# Reading the interface between a minibinder and YedF

The starting design is a helical minibinder of 72 residues that lays its second helix against the sulfurtransferase-like selenium metabolism protein YedF, from Bacillota.

Target sequence: MNTVIIVNSETFGKGDETLGISLIGAFLRKIWANEEKPQTIIFYNSGVKHLGPQSTLLEVLHGLEEQGVELVACGTCIDHYGLKEVLQVGRRTDMAEIVHLMMTAEKTITV

Starting binder sequence: NENVYDIFLEAGLSQKEIRAYVKQFYRYFRKVREVKGDEGKVKKIVKEFEKKFRKKVGEKNFEKLLKKLLAA

Predicted starting complex, target first:
């Protein structure tokens, strides 16, 4: 199944920042343990911070990438957060590819 | 508290090198976690880790990395 997961901010839900970051981690670890994997995880806005040097999620994100999950990040967002030369996992993409991935997915999940 | 990225930066690695070495570090981190409690398997993983990292980052930085690895 072609599933696309969208990480639209640094936190899982709007509320406590520390808790929200912890919940993104818990979510991704359960996705890694799940038999069914998304084809792609899209990161934009503050969500791209999870791909950078200060991320607490690099272990699980590298694990997902090894399992064949594509990790793609909004290029404009990467530049905004100063991550251009220091991205630790995943790859840059543009809005054209993001729209294509969203429009062709069989299922999308926004977290 | 100094993260893995900062340790490689202190060791003088370029940004391109840091990305590769951070990826490899977390590969070893996961290996250790998978065999948690098996002292023999952990010891084998640590030997491989030492071969890959010690010379590259130097003794001081290697000890920092090793501490983080064993906390996996």
């Amino acid at each position: 199944m072609n599933t696309v997961i969208i990480v639209n901010s640094e936190t899982f839900g709007k509320g406590d920042e520390t808790l929200g970051i912890s919940l993104i981690g818990a979510f991704l670890r359960k996705i890694w343990a799940n038999e069914e994997k998304p084809q792609t995880i899209i990161f934009y806005n503050s969500g791209v911070k999870h791909l950078g040097p200060q991320s607490t999620l690099l272990e699980v994100l590298h694990g997902l990438e090894e399992q064949g999950v594509e990790l793609v990040a909004c290029g404009t967002c990467i530049d905004h957060y100063g991550l251009k030369e220091v991205l630790q996992v995943g790859r840059r993409t543009d809005m054209a590819e993001i729209v294509h991935l969203m429009m062709t997915a069989e299922k999308t999940i926004t977290v | 508290n100094e993260n893995v990225y900062d340790i490689f930066l202190e060791a003088g690695l370029s940004q391109k090198e840091i990305r590769a070495y951070v990826k490899q570090f977390y590969r070893y981190f996961r290996k250790v976690r998978e065999v948690k409690g098996d002292e023999g398997k952990v010891k084998k993983i640590v030997k491989e880790f030492e071969k890959k990292f010690r010379k590259k980052v130097g003794e001081k930085n290697f000890e920092k990395l090793l501490k983080k690895l064993l906390a996996a």

Toward one end of that helix, binder Gln15 and Arg19 meet a target loop running from Glu85 to Gly90. Further along, binder Lys23, Tyr26, Arg27, Phe29, Arg30 and Arg33 face a helical surface bearing target Leu58, Glu59, His62 and Glu66. Near the binder's N-terminus, Asn3 and Tyr5 reach the target loop around Pro53.

All structures and outcomes here are computed, and none is measured. Each round is compared with the parent, the best design up to that point.

## Round 1: Y26T+R30K

Binder Tyr26 rests against target Leu58, Glu59 and His62, while binder Arg30 forms a salt bridge with target Glu66. Does Y26T+R30K retain less predicted affinity than the parent?

Yes, it retains less and is dropped. The variant cannot be placed reliably on the target. Lysine keeps the charge whereas threonine gives up a broad aromatic surface, so the lost ring is a plausible cause, though neither substitution is tested alone.

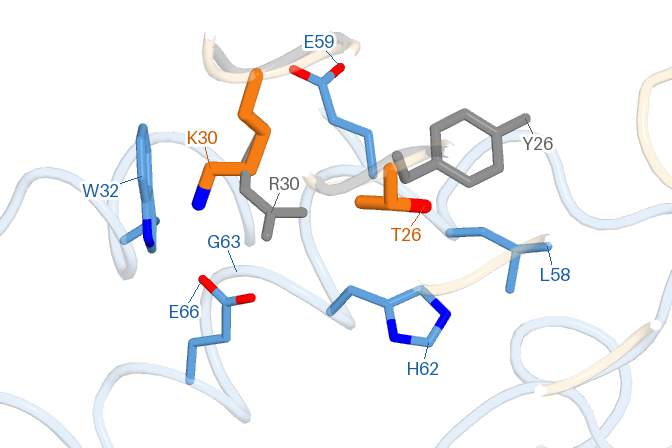
Y26T+R30K laid onto the parent's pose, with old side chains gray, new ones orange, and target Trp32, Leu58, Glu59, His62, Gly63 and Glu66 blue. Dashes in these pictures mark polar contacts in a single prediction; the discussion ignores those that don't recur across predictions.

## Round 2: R30I

R30I replaces the binder arginine paired with target Glu66 with a branched hydrocarbon. Is it predicted to strengthen or weaken binding?

Neither: predicted binding stays about the same, and the parent stands. Binder Ile30 loses the salt bridge but settles against target Trp32, suggesting an even trade of charge pairing for hydrophobic contact.

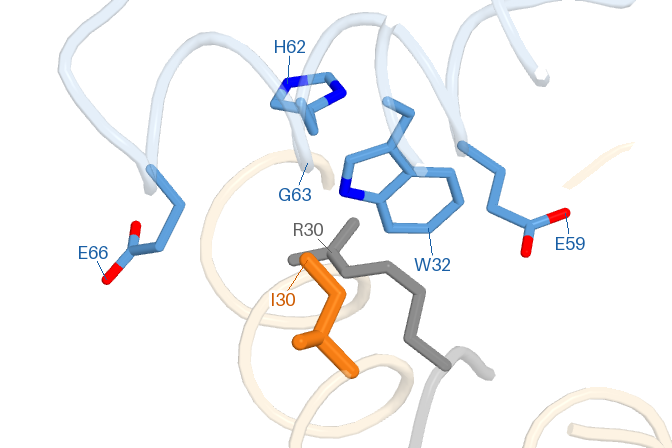
R30I beside target Trp32, Glu59, His62, Gly63 and Glu66.

## Round 3: K23L+R30E

Binder Lys23 lies against target His62, and binder Arg30 pairs with target Glu66. Should K23L+R30E be considered a gain-of-binding variant?

No, it is predicted to lose a great deal, and no dependable pose emerges. The substitutions remove positive charge and put a carboxylate near target Glu59 and Glu66. Repulsion is a likely explanation, although losing the lysine's contact may also matter.

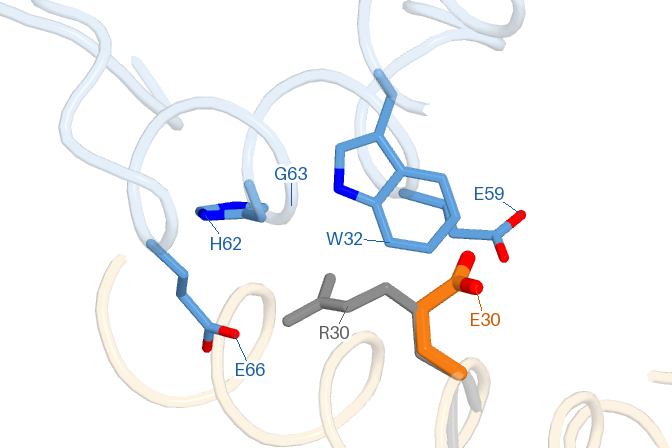
R30E laid onto the parent's pose, near target Trp32, Glu59, His62, Gly63 and Glu66.

## Round 4: R19H

Binder Arg19 hydrogen-bonds to the backbone of target Leu87 and Gly90 and lies along Gln88 and Val89. Which word fits the predicted binding of R19H, stronger or weaker?

Weaker, by a wide margin, with the binder's placement left uncertain. Arginine is long and can donate hydrogen bonds to several backbone carbonyls at once. Histidine is probably too short to span this loop in the same way.

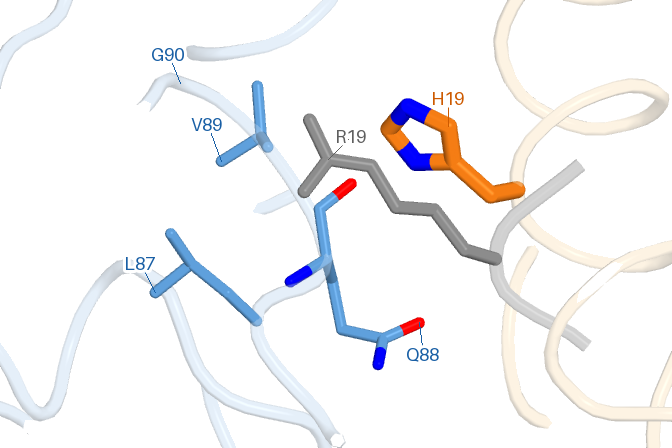
R19H beside target Leu87, Gln88, Val89 and Gly90.

## Round 5: E34K

Binder Glu34, on the second helix, has no lasting contact with the target. Would you classify the charge reversal E34K as affinity-enhancing, affinity-reducing or neutral?

Neutral, by prediction, so it is not kept. The lysine finds no steady partner either, which suggests that positive charge does little without one. Binder Tyr26 loses its contact with target His62, at no evident cost.

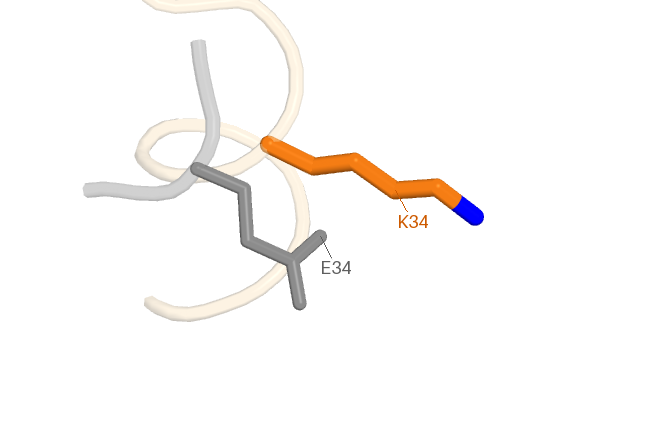
E34K, with no target residue close enough to be drawn.

## Round 6: V22T

Binder Val22 only grazes target Leu58 and Gln88. If V22T were made, would the binder lose grip?

No, its grip is predicted to tighten, and this variant becomes the parent. Binder Thr22 makes light contact with target His62 and Gln88. Threonine is close to valine in shape but carries a hydroxyl, which may suit these polar neighbors. Such faint contacts do not fully explain the gain.

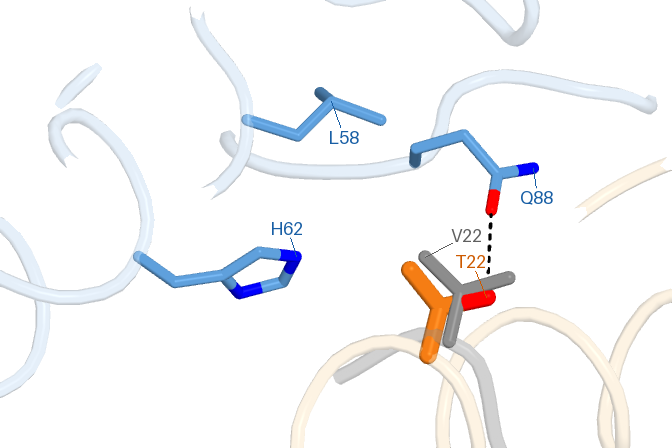
V22T among target Leu58, His62 and Gln88.

## Round 7: Y26F

In the new parent, binder Tyr26 rests on target Leu58 and Glu59. Does Y26F, which removes its hydroxyl, retain less affinity?

No, predicted affinity is about the same, and tyrosine stays. Binder Phe26 covers the same target residues plus His62, so the ring appears to do the work. Nearby, binder Arg30 gains contact with target Trp32 and loses a hydrogen bond that the parent makes to the backbone of target Glu59.

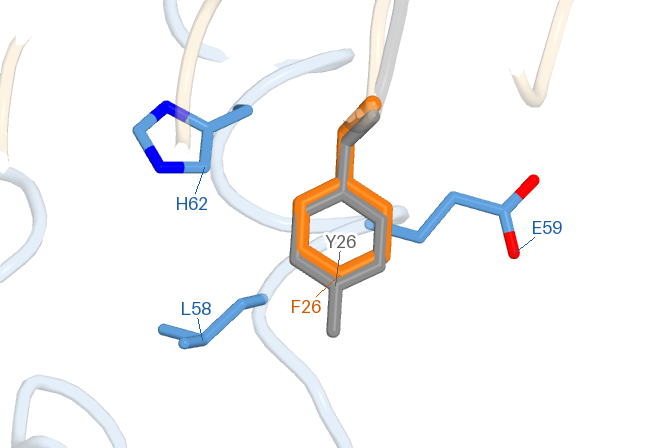
Y26F beside target Leu58, Glu59 and His62.

## Round 8: T22M+K23N

Binder Thr22 brushes target His62 and Gln88, and binder Lys23 leans on that same histidine. Is T22M+K23N predicted to strengthen or weaken binding?

It is predicted to weaken it severely, leaving no trustworthy pose. Methionine may be too large for the space, and asparagine may be too short to replace lysine's contact. Their separate effects cannot be told apart here.

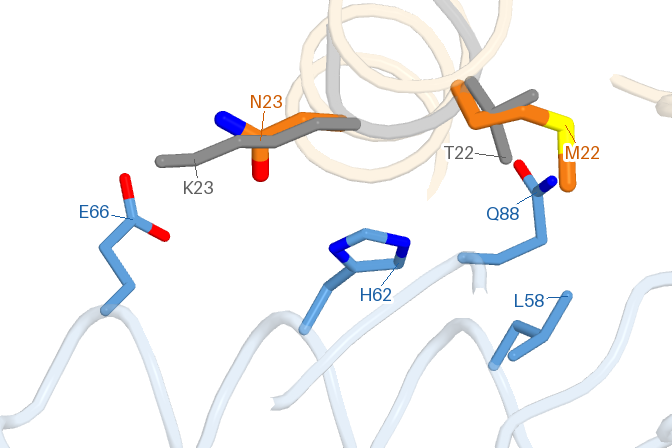
T22M+K23N near target Leu58, His62, Glu66 and Gln88.

## Round 9: Y26F+F29L

Binder Tyr26 sits against target Leu58 and Glu59, and binder Phe29 also meets that glutamate. Does Y26F+F29L count as a gain-of-binding variant?

No, its modelled effect is neutral, and the parent is unchanged. Binder Phe26 again adds target His62, and binder Arg30 again reaches target Trp32. Binder Leu29 keeps the contact with target Glu59, so position 29 seems not to need an aromatic ring.

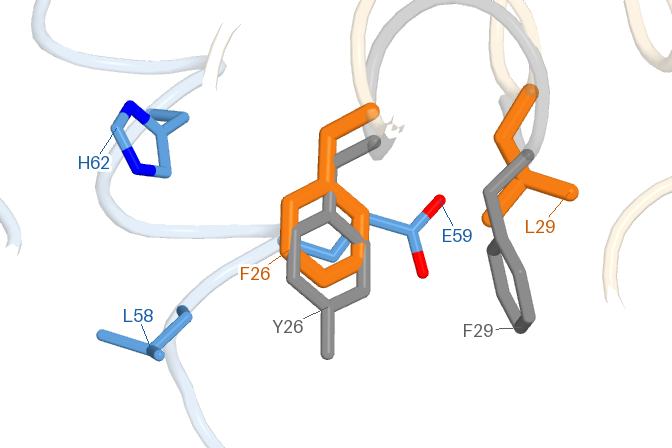
Y26F+F29L beside target Leu58, Glu59 and His62.

## Round 10: T22I+I45V

Binder Thr22 lightly contacts target His62 and Gln88, while binder Ile45, on the third helix, has no steady target partner. Is T22I+I45V expected to be the stronger binder or the weaker one?

The weaker one, by prediction, even though binder Ile22 now presses against target Leu58 and Gln88. Closer contact is not always an advantage. The missing hydroxyl may be responsible, or the smaller Val45 may support the binder's fold less well.

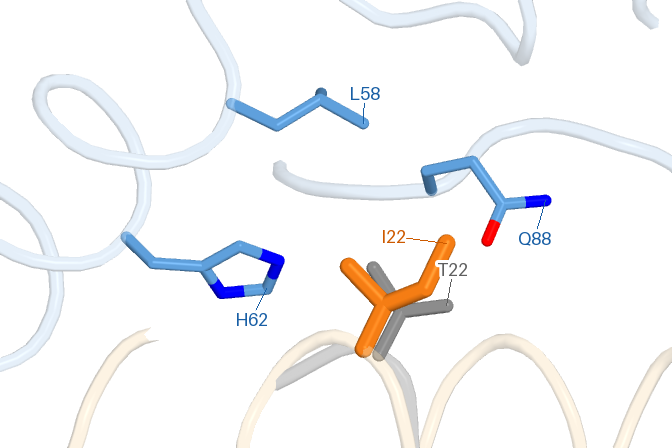
T22I among target Leu58, His62 and Gln88.

## Round 11: R19L+R30M

Binder Arg19 holds the target backbone at Leu87 and Gly90. In this parent, binder Arg30 pairs with target Glu66, touches Gly63 and hydrogen-bonds to the Glu59 backbone. Is R19L+R30M affinity-enhancing, affinity-reducing or neutral?

It is predicted to be strongly affinity-reducing, and its position on the target is unresolved. Neither new side chain can reproduce arginine's polar bonds. Since R19H alone is so damaging and R30I is tolerated, position 19 is the likelier cause, though this pair does not prove it.

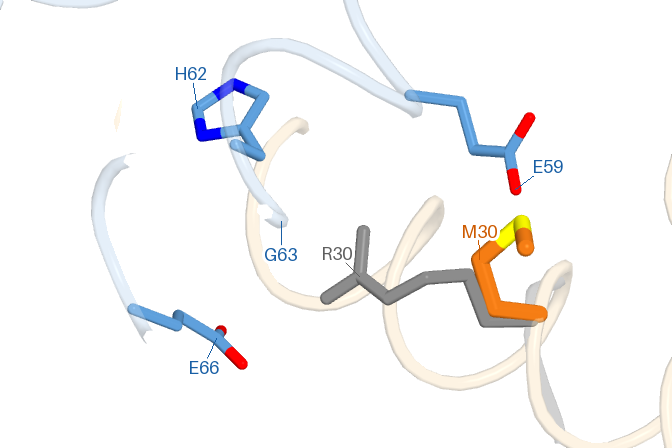
R30M laid onto the parent's pose, near target Glu59, His62, Gly63 and Glu66.

## Round 12: F29L+R30I

Binder Phe29 rests on target Glu59, and binder Arg30 engages target Glu59, Gly63 and Glu66. Would F29L+R30I loosen the binder's grip?

No, the computed grip tightens, and both substitutions join V22T in the parent. Binder Leu29 stays on target Glu59, and binder Ile30 meets target Trp32. Elsewhere, binder Arg19 adds a hydrogen bond to the backbone of target Gln88, and binder Arg33 now nestles against target Glu59.

Each substitution has appeared in a neutral variant on a different background, so neither can take the credit alone. Together, the smaller side chains may let the helix seat better.

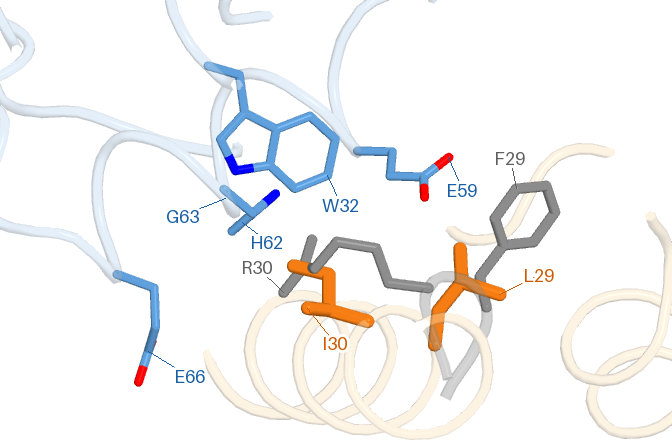
F29L+R30I beside target Trp32, Glu59, His62, Gly63 and Glu66.

## Round 13: D6E+Q15N

Binder Asp6, on the first helix, skims target Gln54, and binder Gln15 lies against target Val86. Does D6E+Q15N retain less affinity than the parent?

No, it is predicted to hold more, and it becomes the parent. Binder Glu6 still only skims target Gln54, binder Asn15 contacts target Glu85 instead of Val86, and binder Tyr5 loses contact with target Gln88. Both substitutions change length while keeping the functional group, so a subtle adjustment of fit is plausible. The contacts do not reveal which one helps.

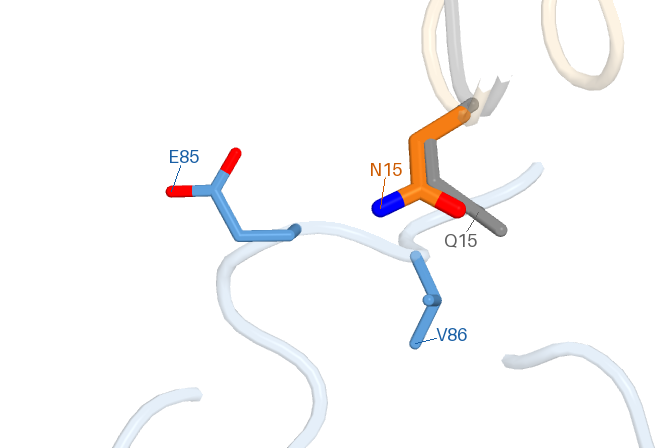
Q15N beside target Glu85 and Val86.

## Round 14: Y26F

Binder Tyr26 now covers target Leu58, Glu59 and His62. On this parent, is Y26F predicted to strengthen or weaken binding?

Neither: predicted binding is about level, and the substitution is not kept. Phenylalanine makes the same contacts, again suggesting that the hydroxyl contributes little.

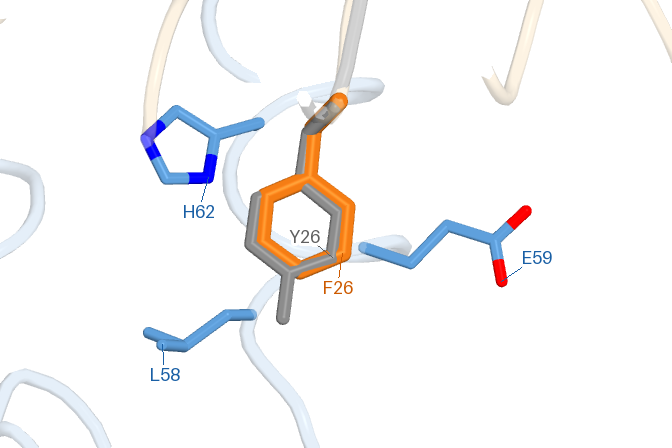
Y26F against target Leu58, Glu59 and His62.

## Round 15: Y26F+R33L

Binder Arg33 forms a salt bridge with target Glu59, part of the patch under binder Tyr26. Should Y26F+R33L be considered a gain-of-binding variant?

No, it loses predicted binding. Binder Phe26 keeps the ring's contacts, but binder Leu33 scarcely reaches target Glu59. Because Y26F alone is neutral on this parent, the loss points to R33L, most likely through the missing salt bridge.

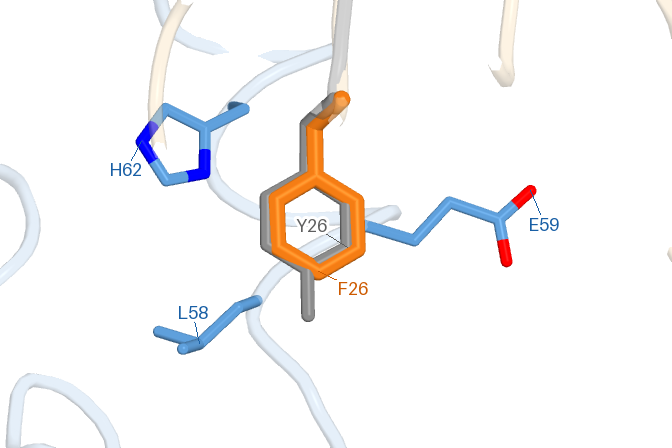
The Y26F substitution of Y26F+R33L, beside target Leu58, Glu59 and His62.

## Round 16: R27Q

Binder Arg27 forms a salt bridge with target Glu66. Which word describes binding after R27Q, stronger or weaker?

Neither: the two are predicted to be about equal, and arginine stays. Binder Gln27 lies against target Glu66 and hydrogen-bonds to it, apparently making up for the lost charge pair.

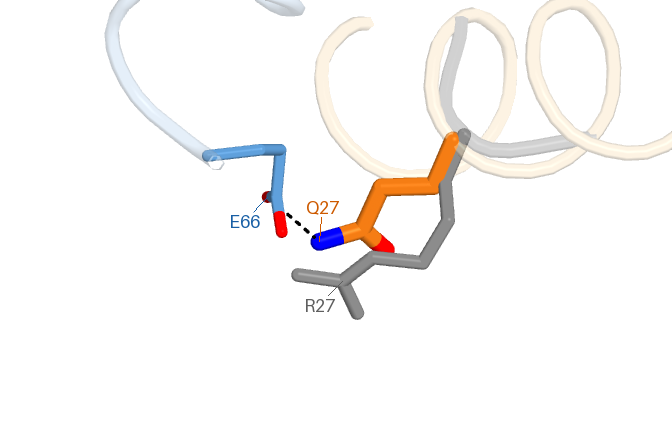
R27Q beside target Glu66.

## The resulting design

The best design is the parent from round 13, carrying D6E+Q15N+V22T+F29L+R30I.

Final binder sequence: NENVYEIFLEAGLSNKEIRAYTKQFYRYLIKVREVKGDEGKVKKIVKEFEKKFRKKVGEKNFEKLLKKLLAA

It is predicted to bind far better than the start, and its interface is modelled with confidence. In this complex, binder Thr22 hydrogen-bonds to target Gln88, a possible reason for the benefit of V22T.

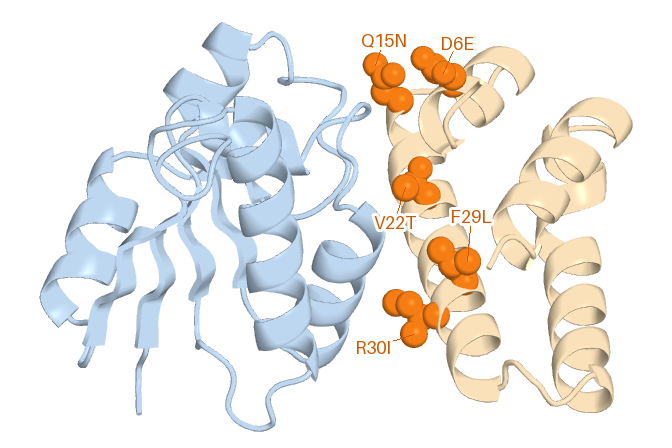
The whole final complex, with the target pale blue, the binder pale orange and the side chains that differ from the start as orange spheres.

## What YedF wants from a binder

The predictions favor a helix held by arginines near both ends. Binder Arg19 bonds to the backbone of target Leu87, Gln88 and Gly90, and binder Arg33 pairs with target Glu59.

Between them, they favor a small polar threonine at binder position 22, beside target Gln88, and an aromatic ring at 26, either tyrosine or phenylalanine, over target Leu58, Glu59 and His62. Position 27 can meet target Glu66 with arginine or glutamine. Binder Leu29 and Ile30 are favored as a pair, against target Glu59 and Trp32, as are binder Glu6 and Asn15 beside the target loops. Binder Asn3 and Tyr5 contact target Pro53 in both the starting and final designs, but their importance is untested.

The predictions argue most clearly against replacing binder Arg19 or giving up the salt bridge from Arg33. On the less direct evidence of paired substitutions, they also favor keeping binder Lys23 and avoiding a larger hydrophobic side chain at 22, the loss of the ring at 26, or a negative charge at 30, where the binder faces the target's glutamates.